Side-chain swaps in a nanobody designed against a bacterial nucleotidyltransferase-like protein

Target, a bacterial nucleotidyltransferase-like protein (possibly a single domain of it): MDIRVEEKEYKTLLEKELERITAELKKLGAEKILLFGSYAAGREDLFTDLDIIAVLKSDLPFIERVGFIYRKIVPKVAADILVYTPEEWQTVKEKPFFKRAAAEGRVLYEKVGNGRG

Starting nanobody, numbered sequentially along the chain: QVQLQESGGGLVQAGGSLRLSCAASGTGFSIIATGWYRQAPGKEREFVAAIFRRGTTDYADSVKGRFTISRDNAKNTVYLQMNSLKPEDTAVYYCAVLVYLYDVNDIKDYWGQGTQVTVSS

The two are predicted to dock like this:
Amino acid sequence: MDIRVEEKEYKTLLEKELERITAELKKLGAEKILLFGSYAAGREDLFTDLDIIAVLKSDLPFIERVGFIYRKIVPKVAADILVYTPEEWQTVKEKPFFKRAAAEGRVLYEKVGNGRG
Amino acid sequence: QVQLQESGGGLVQAGGSLRLSCAASGTGFSIIATGWYRQAPGKEREFVAAIFRRGTTDYADSVKGRFTISRDNAKNTVYLQMNSLKPEDTAVYYCAVLVYLYDVNDIKDYWGQGTQVTVSS
């Protein structure tokens, strides 16, 4: 198998998996979904992870919440899915790392009406 | 299969510092995220801080600016540096680790036994 064919097949898998993960997060009640990292920057290869932030309501503590999401989604590619409540996101989004992730990333979904100043 | 050892707790005066450690041991896993939780007498357990596989961190508002979570990947150990401690920080502190288990292709959370932190005035 040509290495370029394998990379093209993996890129297709990443695209399909991203679409699937996004849909599943919306079903779970996500209010915002942000893609960041190397995939968002267009640098896909055989080692590319999906880096995702999801904002959704949850009564679970942070680590258990992430675990619940992983068990529901069961990613088929390497994926980091960070899960924040809407209240947590208001503080977290102001941290330098997350400001840069938002500026360089892509908003995949955002519920209308959350942007009131 | 995964064992957690917490250490570093104890008695300290207000304004002092402590560093908690959470070491994960065993084989056949990789760590997705590590968190610290605490429970004071008569209160529910609350989130303190977390660090993700790629180094992203998050903190509860009550500890931000005073506590720092960090990681030594070579030792599979996560640290919680607690500075400017207050009597309100008195609690049992628990380490929680979310892992991917290779053998069963599953995700599990593991909890430490807890370590007491007491801050006197």

All structures and binding outcomes described here were computed, and none was measured.

Trial 1. T56→L replaced a CDR2 threonine that rested against the target's L82, F97 and F98. Predicted affinity fell relative to the starting design, which remained the working design. The variant could not be placed reliably on the target. Although the neighbors were hydrophobic, leucine may have been too large for the site, or the threonine hydroxyl may have been missed.

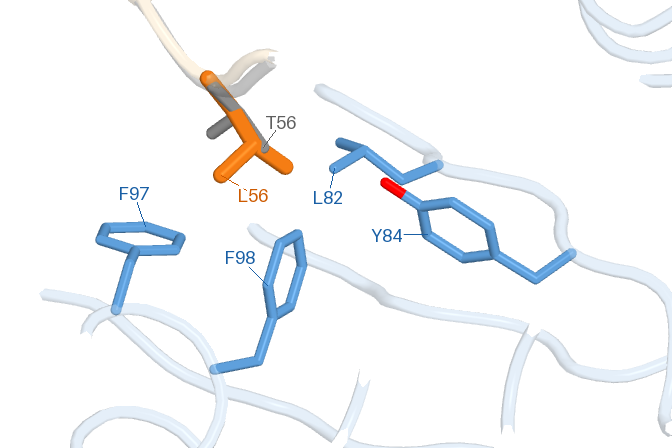
T56→L overlaid on the earlier design's pose near target L82, Y84, F97 and F98, with the old side chain in gray, the new one in orange and target residues in blue. The close-ups each come from a single predicted structure, whose polar contacts are dashed; a bond that most other predictions lack is treated as absent in the text.

Trial 2. L98→A + L101→D + D109→H altered CDR3. L98 had lain against the target's helix at V66 and G67, L101 had made no consistent contact, and D109 had sat near the like-charged target E64. The combination ranked worse and was dropped. Its binding mode was uncertain, and because the swaps came together, none could be blamed individually.

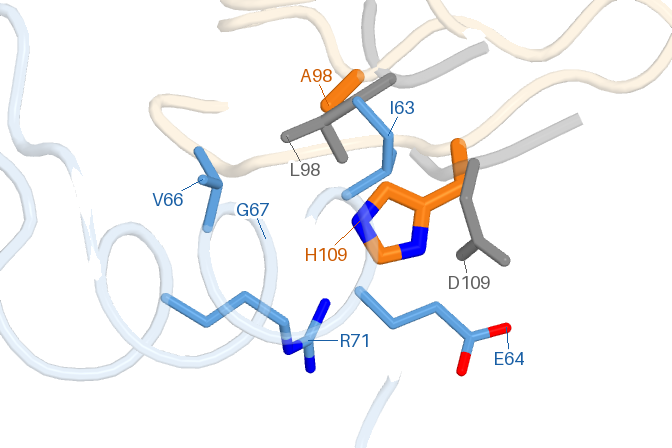
L98→A and D109→H, shown with target I63, E64, V66, G67 and R71.

Trial 3. T56→K put a long, positively charged side chain in place of the threonine beside target L82, F97 and F98. The variant scored below the working design, and no dependable complex emerged. A largely nonpolar patch probably offered little to compensate for lysine's charge and length.

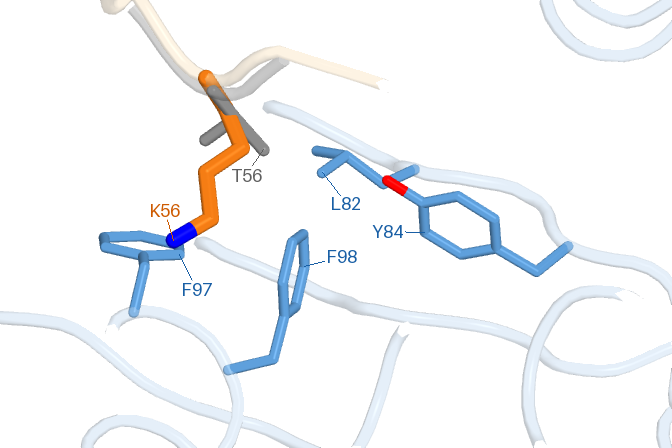
T56→K overlaid on the earlier design's pose, with target L82, Y84, F97 and F98.

Trial 4. T56→D tested a short, negatively charged residue where threonine met the same target leucine and phenylalanines. Predicted affinity decreased, again without a well-defined pose, and T56 was retained. Burying a carboxylate there would be costly. Since hydrophobic, basic and acidic replacements had all lost ground, the site seemed to favor threonine's particular combination of compact shape and an uncharged hydroxyl.

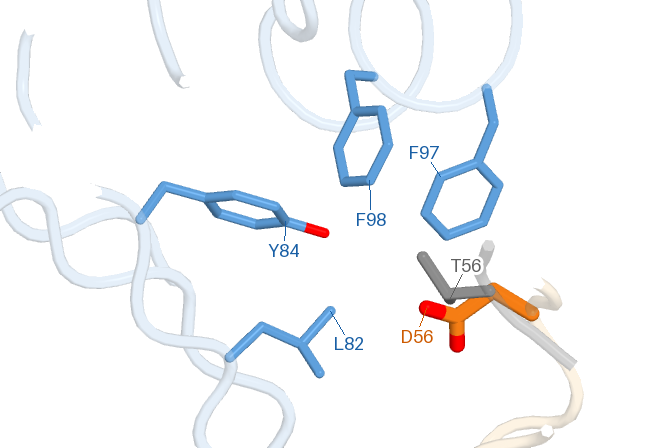
T56→D beside target L82, Y84, F97 and F98.

Trial 5. I107→M changed a CDR3 residue that contacted target Y70 and formed a backbone hydrogen bond with target R71. The result was inferior by the score and was not kept. The model did not settle on a placement. Methionine is longer and more flexible than isoleucine and lacks its β-branch, so it may have held this stretch of the loop less firmly against the helix.

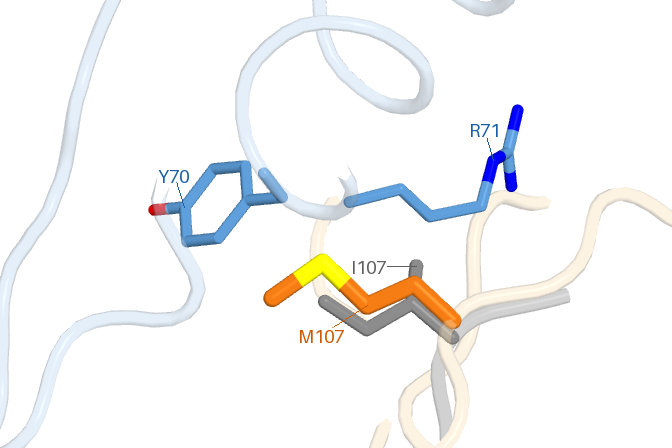
I107→M overlaid on the earlier design's pose, with target Y70 and R71.

Trial 6. D58→Y removed a CDR2 aspartate that touched target Y84 and formed a salt bridge with target K95, but also lay close to the acidic target E88. Predicted affinity was essentially unchanged, and the working design stayed as it was. The tyrosine contacted target F62 and Y84 and hydrogen-bonded to E88. These gains and the relief of charge repulsion were perhaps offset by the lost salt bridge and the need to accommodate a large ring.

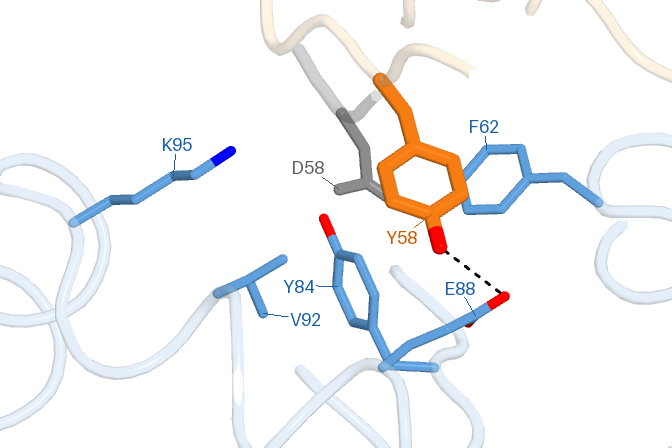
D58→Y among target F62, Y84, E88, V92 and K95.

Trial 7. K108→Q neutralized a CDR3 lysine that only grazed target R71. The variant ranked worse and was set aside, with its position on the target unresolved. So slight an original contact did not explain the decline, particularly as removing a positive charge near an arginine might have been expected to help.

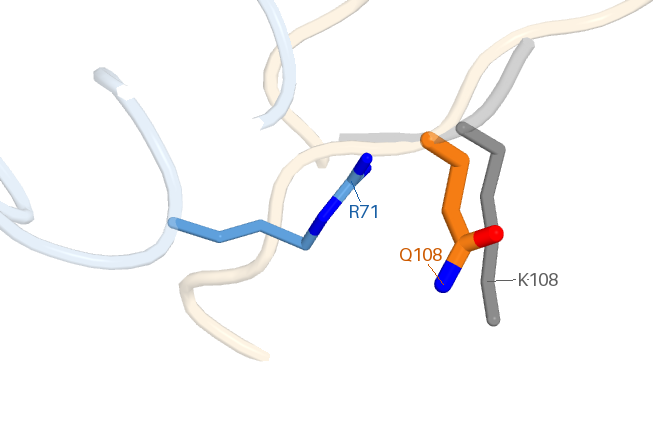
K108→Q near target R71.

Trial 8. D58→N substituted an amide for the carboxylate that lay on target Y84, between the attraction of K95 and the repulsion of E88. Predicted affinity rose, and the variant became the working design. N58 contacted target F62 as well as Y84, and elsewhere binder I107 gained a contact with target R71. Like tyrosine, asparagine gave up the salt bridge and escaped the repulsion, but it did so without added bulk, which may be why it alone brought a net gain.

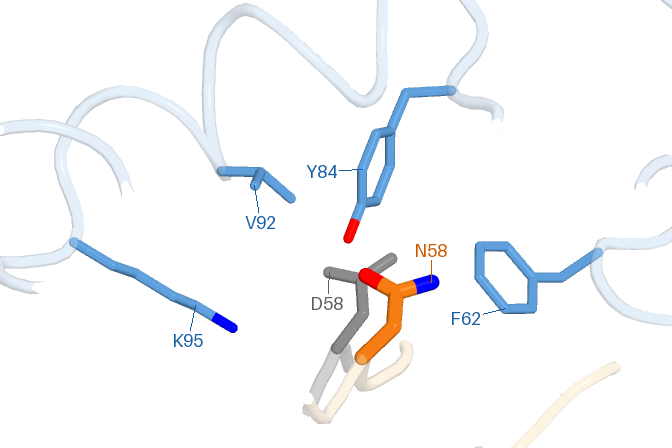
D58→N with target F62, Y84, V92 and K95.

Trial 9. G35→I introduced a branched side chain at a CDR1 glycine that had only marginal contact with target I63. It scored below the working design and was discarded. No trustworthy pose was obtained. The space left by glycine may have been needed by I63 or by neighboring nanobody side chains.

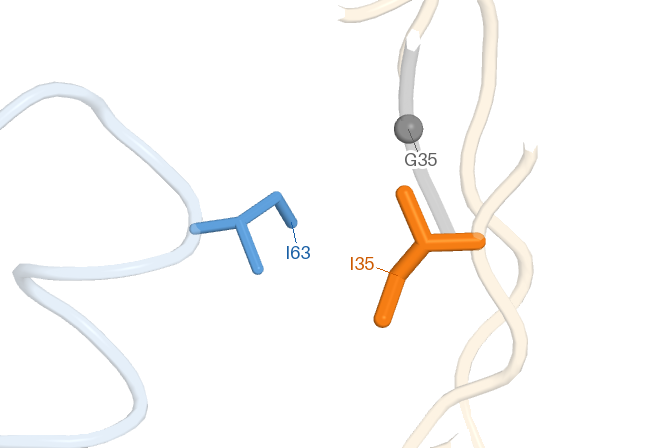
G35→I next to target I63.

Trial 10. F52→L + R53→S + I107→V shortened side chains in CDR2 and CDR3. F52 had contacted target F62, V66 and L82, R53 had formed a salt bridge with target D80, and I107 had lain against target Y70 and R71. The combination was superior by the score, and all three swaps entered the working design. L52 touched target F62, D80 and L82. S53 hydrogen-bonded to D80, including through the backbone, and binder R54 gained a backbone hydrogen bond to the same residue. V107 preserved the isoleucine's contacts, including the backbone bond to R71. Smaller side chains may have let CDR2 approach the target's strand more closely, although no single swap could be credited.

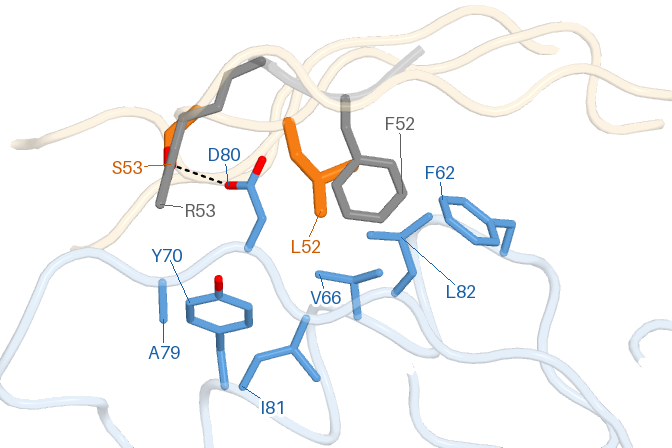
F52→L and R53→S, shown with target F62, V66, Y70, A79, D80, I81 and L82.

Trial 11. K108→Y placed an aromatic ring where the CDR3 lysine brushed target R71. Predicted affinity decreased, so K108 stayed. The tyrosine's contact with R71 was just as faint, leaving the result unexplained by the interface. With glutamine also disfavored, the lysine may have mattered to the nanobody's own loop conformation or charge balance.

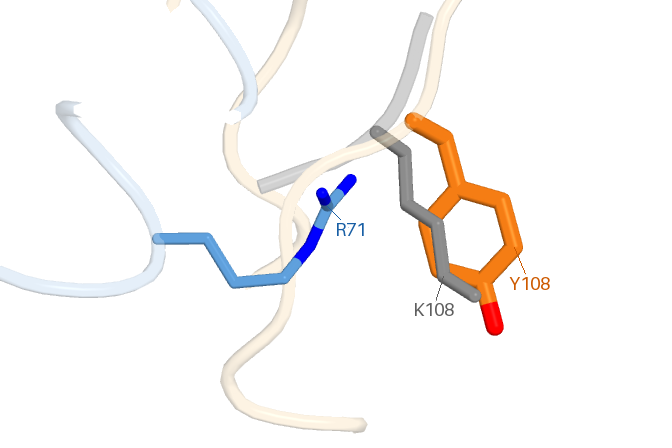
K108→Y near target R71.

Trial 12. A50→F enlarged a CDR2 alanine that sat against target F62 and I63. The variant ranked far worse and was rejected. It could not be docked with any certainty. A methyl group already reached both target residues, so a phenyl ring probably crowded them.

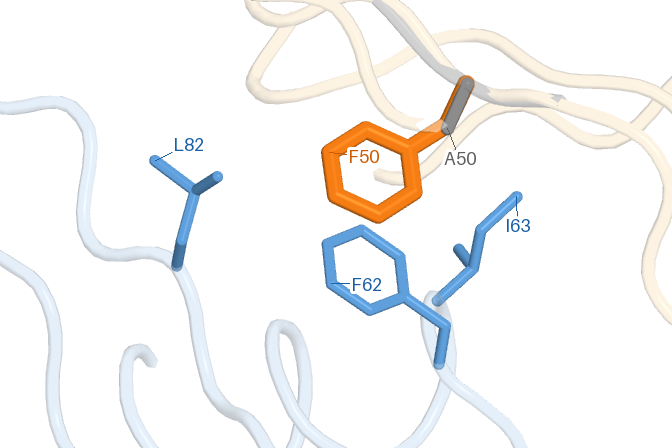
A50→F overlaid on the earlier design's pose, with target F62, I63 and L82.

Trial 13. R54→N replaced a CDR2 arginine that lay along target D49, D51, A79 and D80, with salt bridges to D49 and D51 and a backbone hydrogen bond to D80. Predicted affinity fell sharply, and the arginine was kept. The variant had no well-supported binding mode. Asparagine has neither the charge nor the reach of arginine, and it presumably left this acidic cluster without a partner.

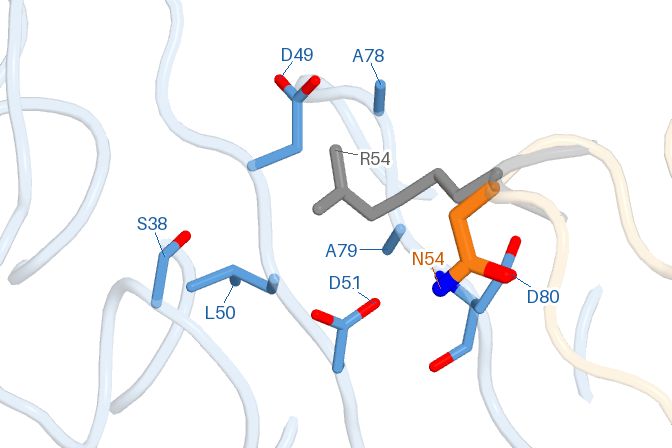
R54→N overlaid on the earlier design's pose, with target residues including D49, D51, A79 and D80.

Trial 14. L52→V further shortened the CDR2 residue that touched target F62, D80 and L82. The variant was markedly inferior by the score and was not carried forward. Valine retained only the contact with L82. Phenylalanine and leucine had both reached F62, which suggested that this position needed a hydrophobic side chain long enough to span the gap between the target's strand and helix.

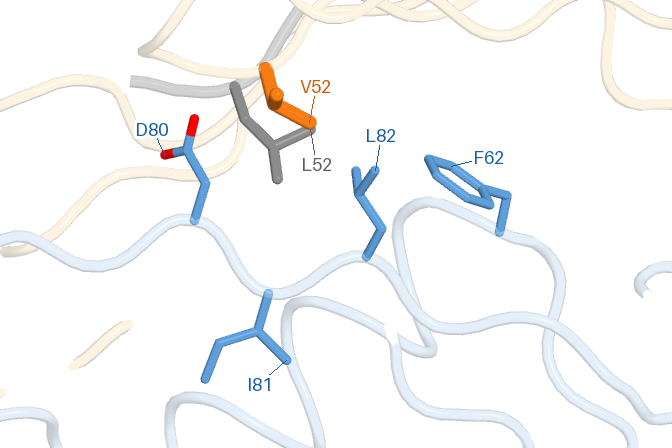
L52→V with target F62, D80, I81 and L82.

Trial 15. V107→D put a carboxylate in place of the CDR3 valine that contacted target Y70 and R71 and bonded to R71 through the backbone. It scored far below the working design and was abandoned. The predicted placement was unreliable, so there was no evidence of a salt bridge with R71. Together with the methionine result, this pointed to a preference for a compact, β-branched hydrophobic residue.

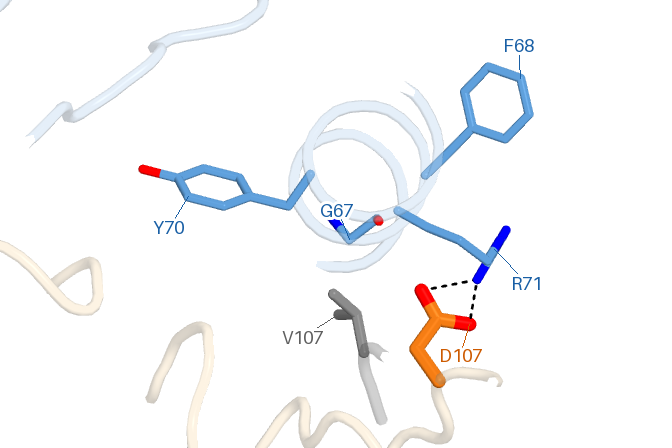
V107→D beside target G67, F68, Y70 and R71.

Trial 16. L98→A, now made alone, trimmed the CDR3 leucine that lay against target V66 and G67. Predicted affinity increased greatly, and the variant became the working design. A98 itself only skimmed target I63 and G67, but other binder residues gained contacts: Y37 with target E64, L52 with target V66, and R54 with target A78. An unfavorable approach of binder K64 to target K95 disappeared, while R54 lost its salt bridge to target D51 and V107 lost contact with target Y70. The leucine may have acted as a wedge, whose removal let the surrounding surface seat better. The decline in trial 2 therefore probably arose from the accompanying swaps or from the different sequence background.

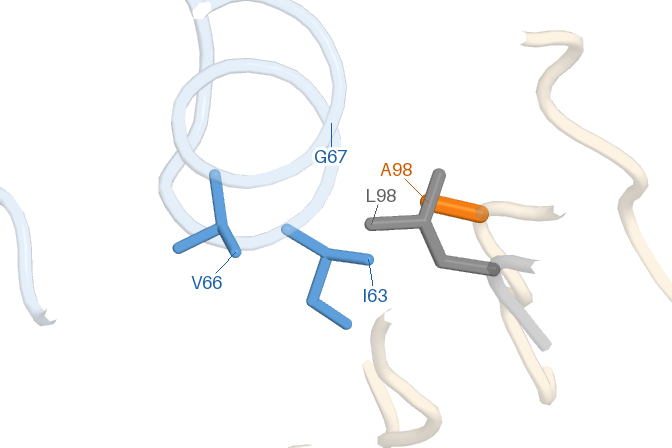
L98→A facing target I63, V66 and G67.

Trial 17. S53→Y + T56→V + A96→V changed CDR2 and the base of CDR3. S53 and T56 had both hydrogen-bonded to target D80, T56 had also rested on target L82, and A96 had been in light contact with target I63. The combination ranked much worse and was not adopted. Y53 scarcely reached D80. V56 contacted target F36, D80 and L82 and kept its backbone bond to D80, but had no hydroxyl to offer. V96 made firmer contact with I63, and binder D61 lost its salt bridge with target K95. Lost hydrogen bonding around D80 plausibly outweighed the added nonpolar contact, though the individual effects could not be separated.

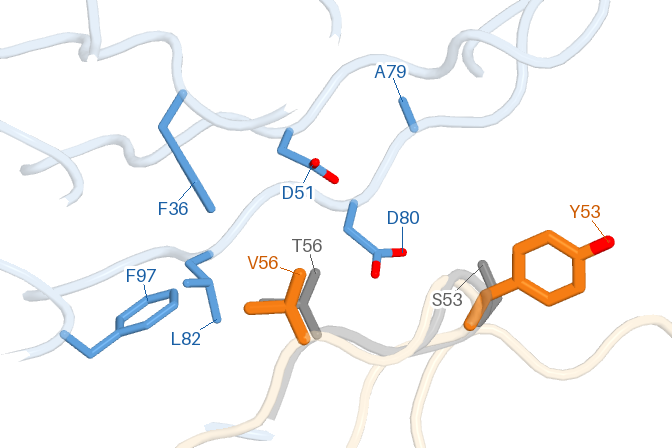
T56→V and S53→Y, shown with target F36, D51, A79, D80, L82 and F97.

The best design overall came from trial 16 and carried F52→L + R53→S + D58→N + L98→A + I107→V. It ranked far better than the starting nanobody, and its interface was predicted with confidence.

Final nanobody: QVQLQESGGGLVQAGGSLRLSCAASGTGFSIIATGWYRQAPGKEREFVAAILSRGTTNYADSVKGRFTISRDNAKNTVYLQMNSLKPEDTAVYYCAVAVYLYDVNDVKDYWGQGTQVTVSS

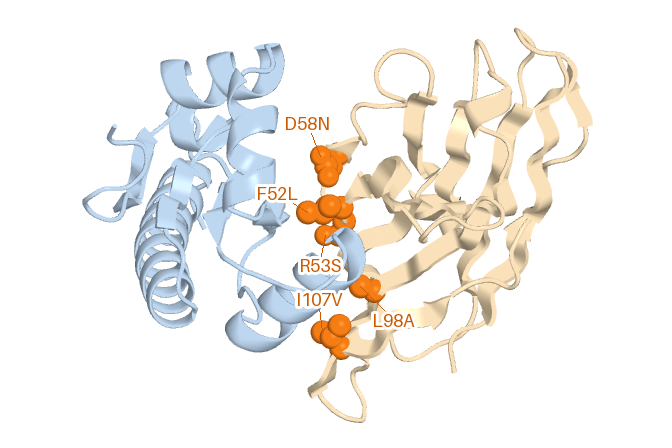
The final complex, with the target in pale blue, the nanobody in pale orange and the side chains that differ from the start as orange spheres.

On the target's strand and adjoining acidic patch, the predictions favored a close-fitting CDR2. Target D80 was hydrogen-bonded by binder residues 53 to 56, where the best design had small hydroxyl side chains at 53 and 56 and a long, positive arginine at 54 that paired with target D49. Binder position 52 called for a hydrophobic residue of at least leucine's reach against target V66 and L82. At binder position 58, a small neutral amide suited target F62 and Y84, while binder D61 supplied the salt bridge to target K95.

Along the target's helix from F62 to R71, the predictions favored small residues at binder positions 35, 50 and 98, and a β-branched hydrophobic residue at 107. Framework Y37, F47 and W111 engaged target F62, I63 and E64, binder I32 and Y100 covered target Y70, and binder D106 paired with target R71, although none of these was varied. The changes to avoid, by these predictions, were added bulk facing the helix, charged or larger residues at binder position 56, valine at 52, methionine or aspartate at 107, and the loss of R54 or K108.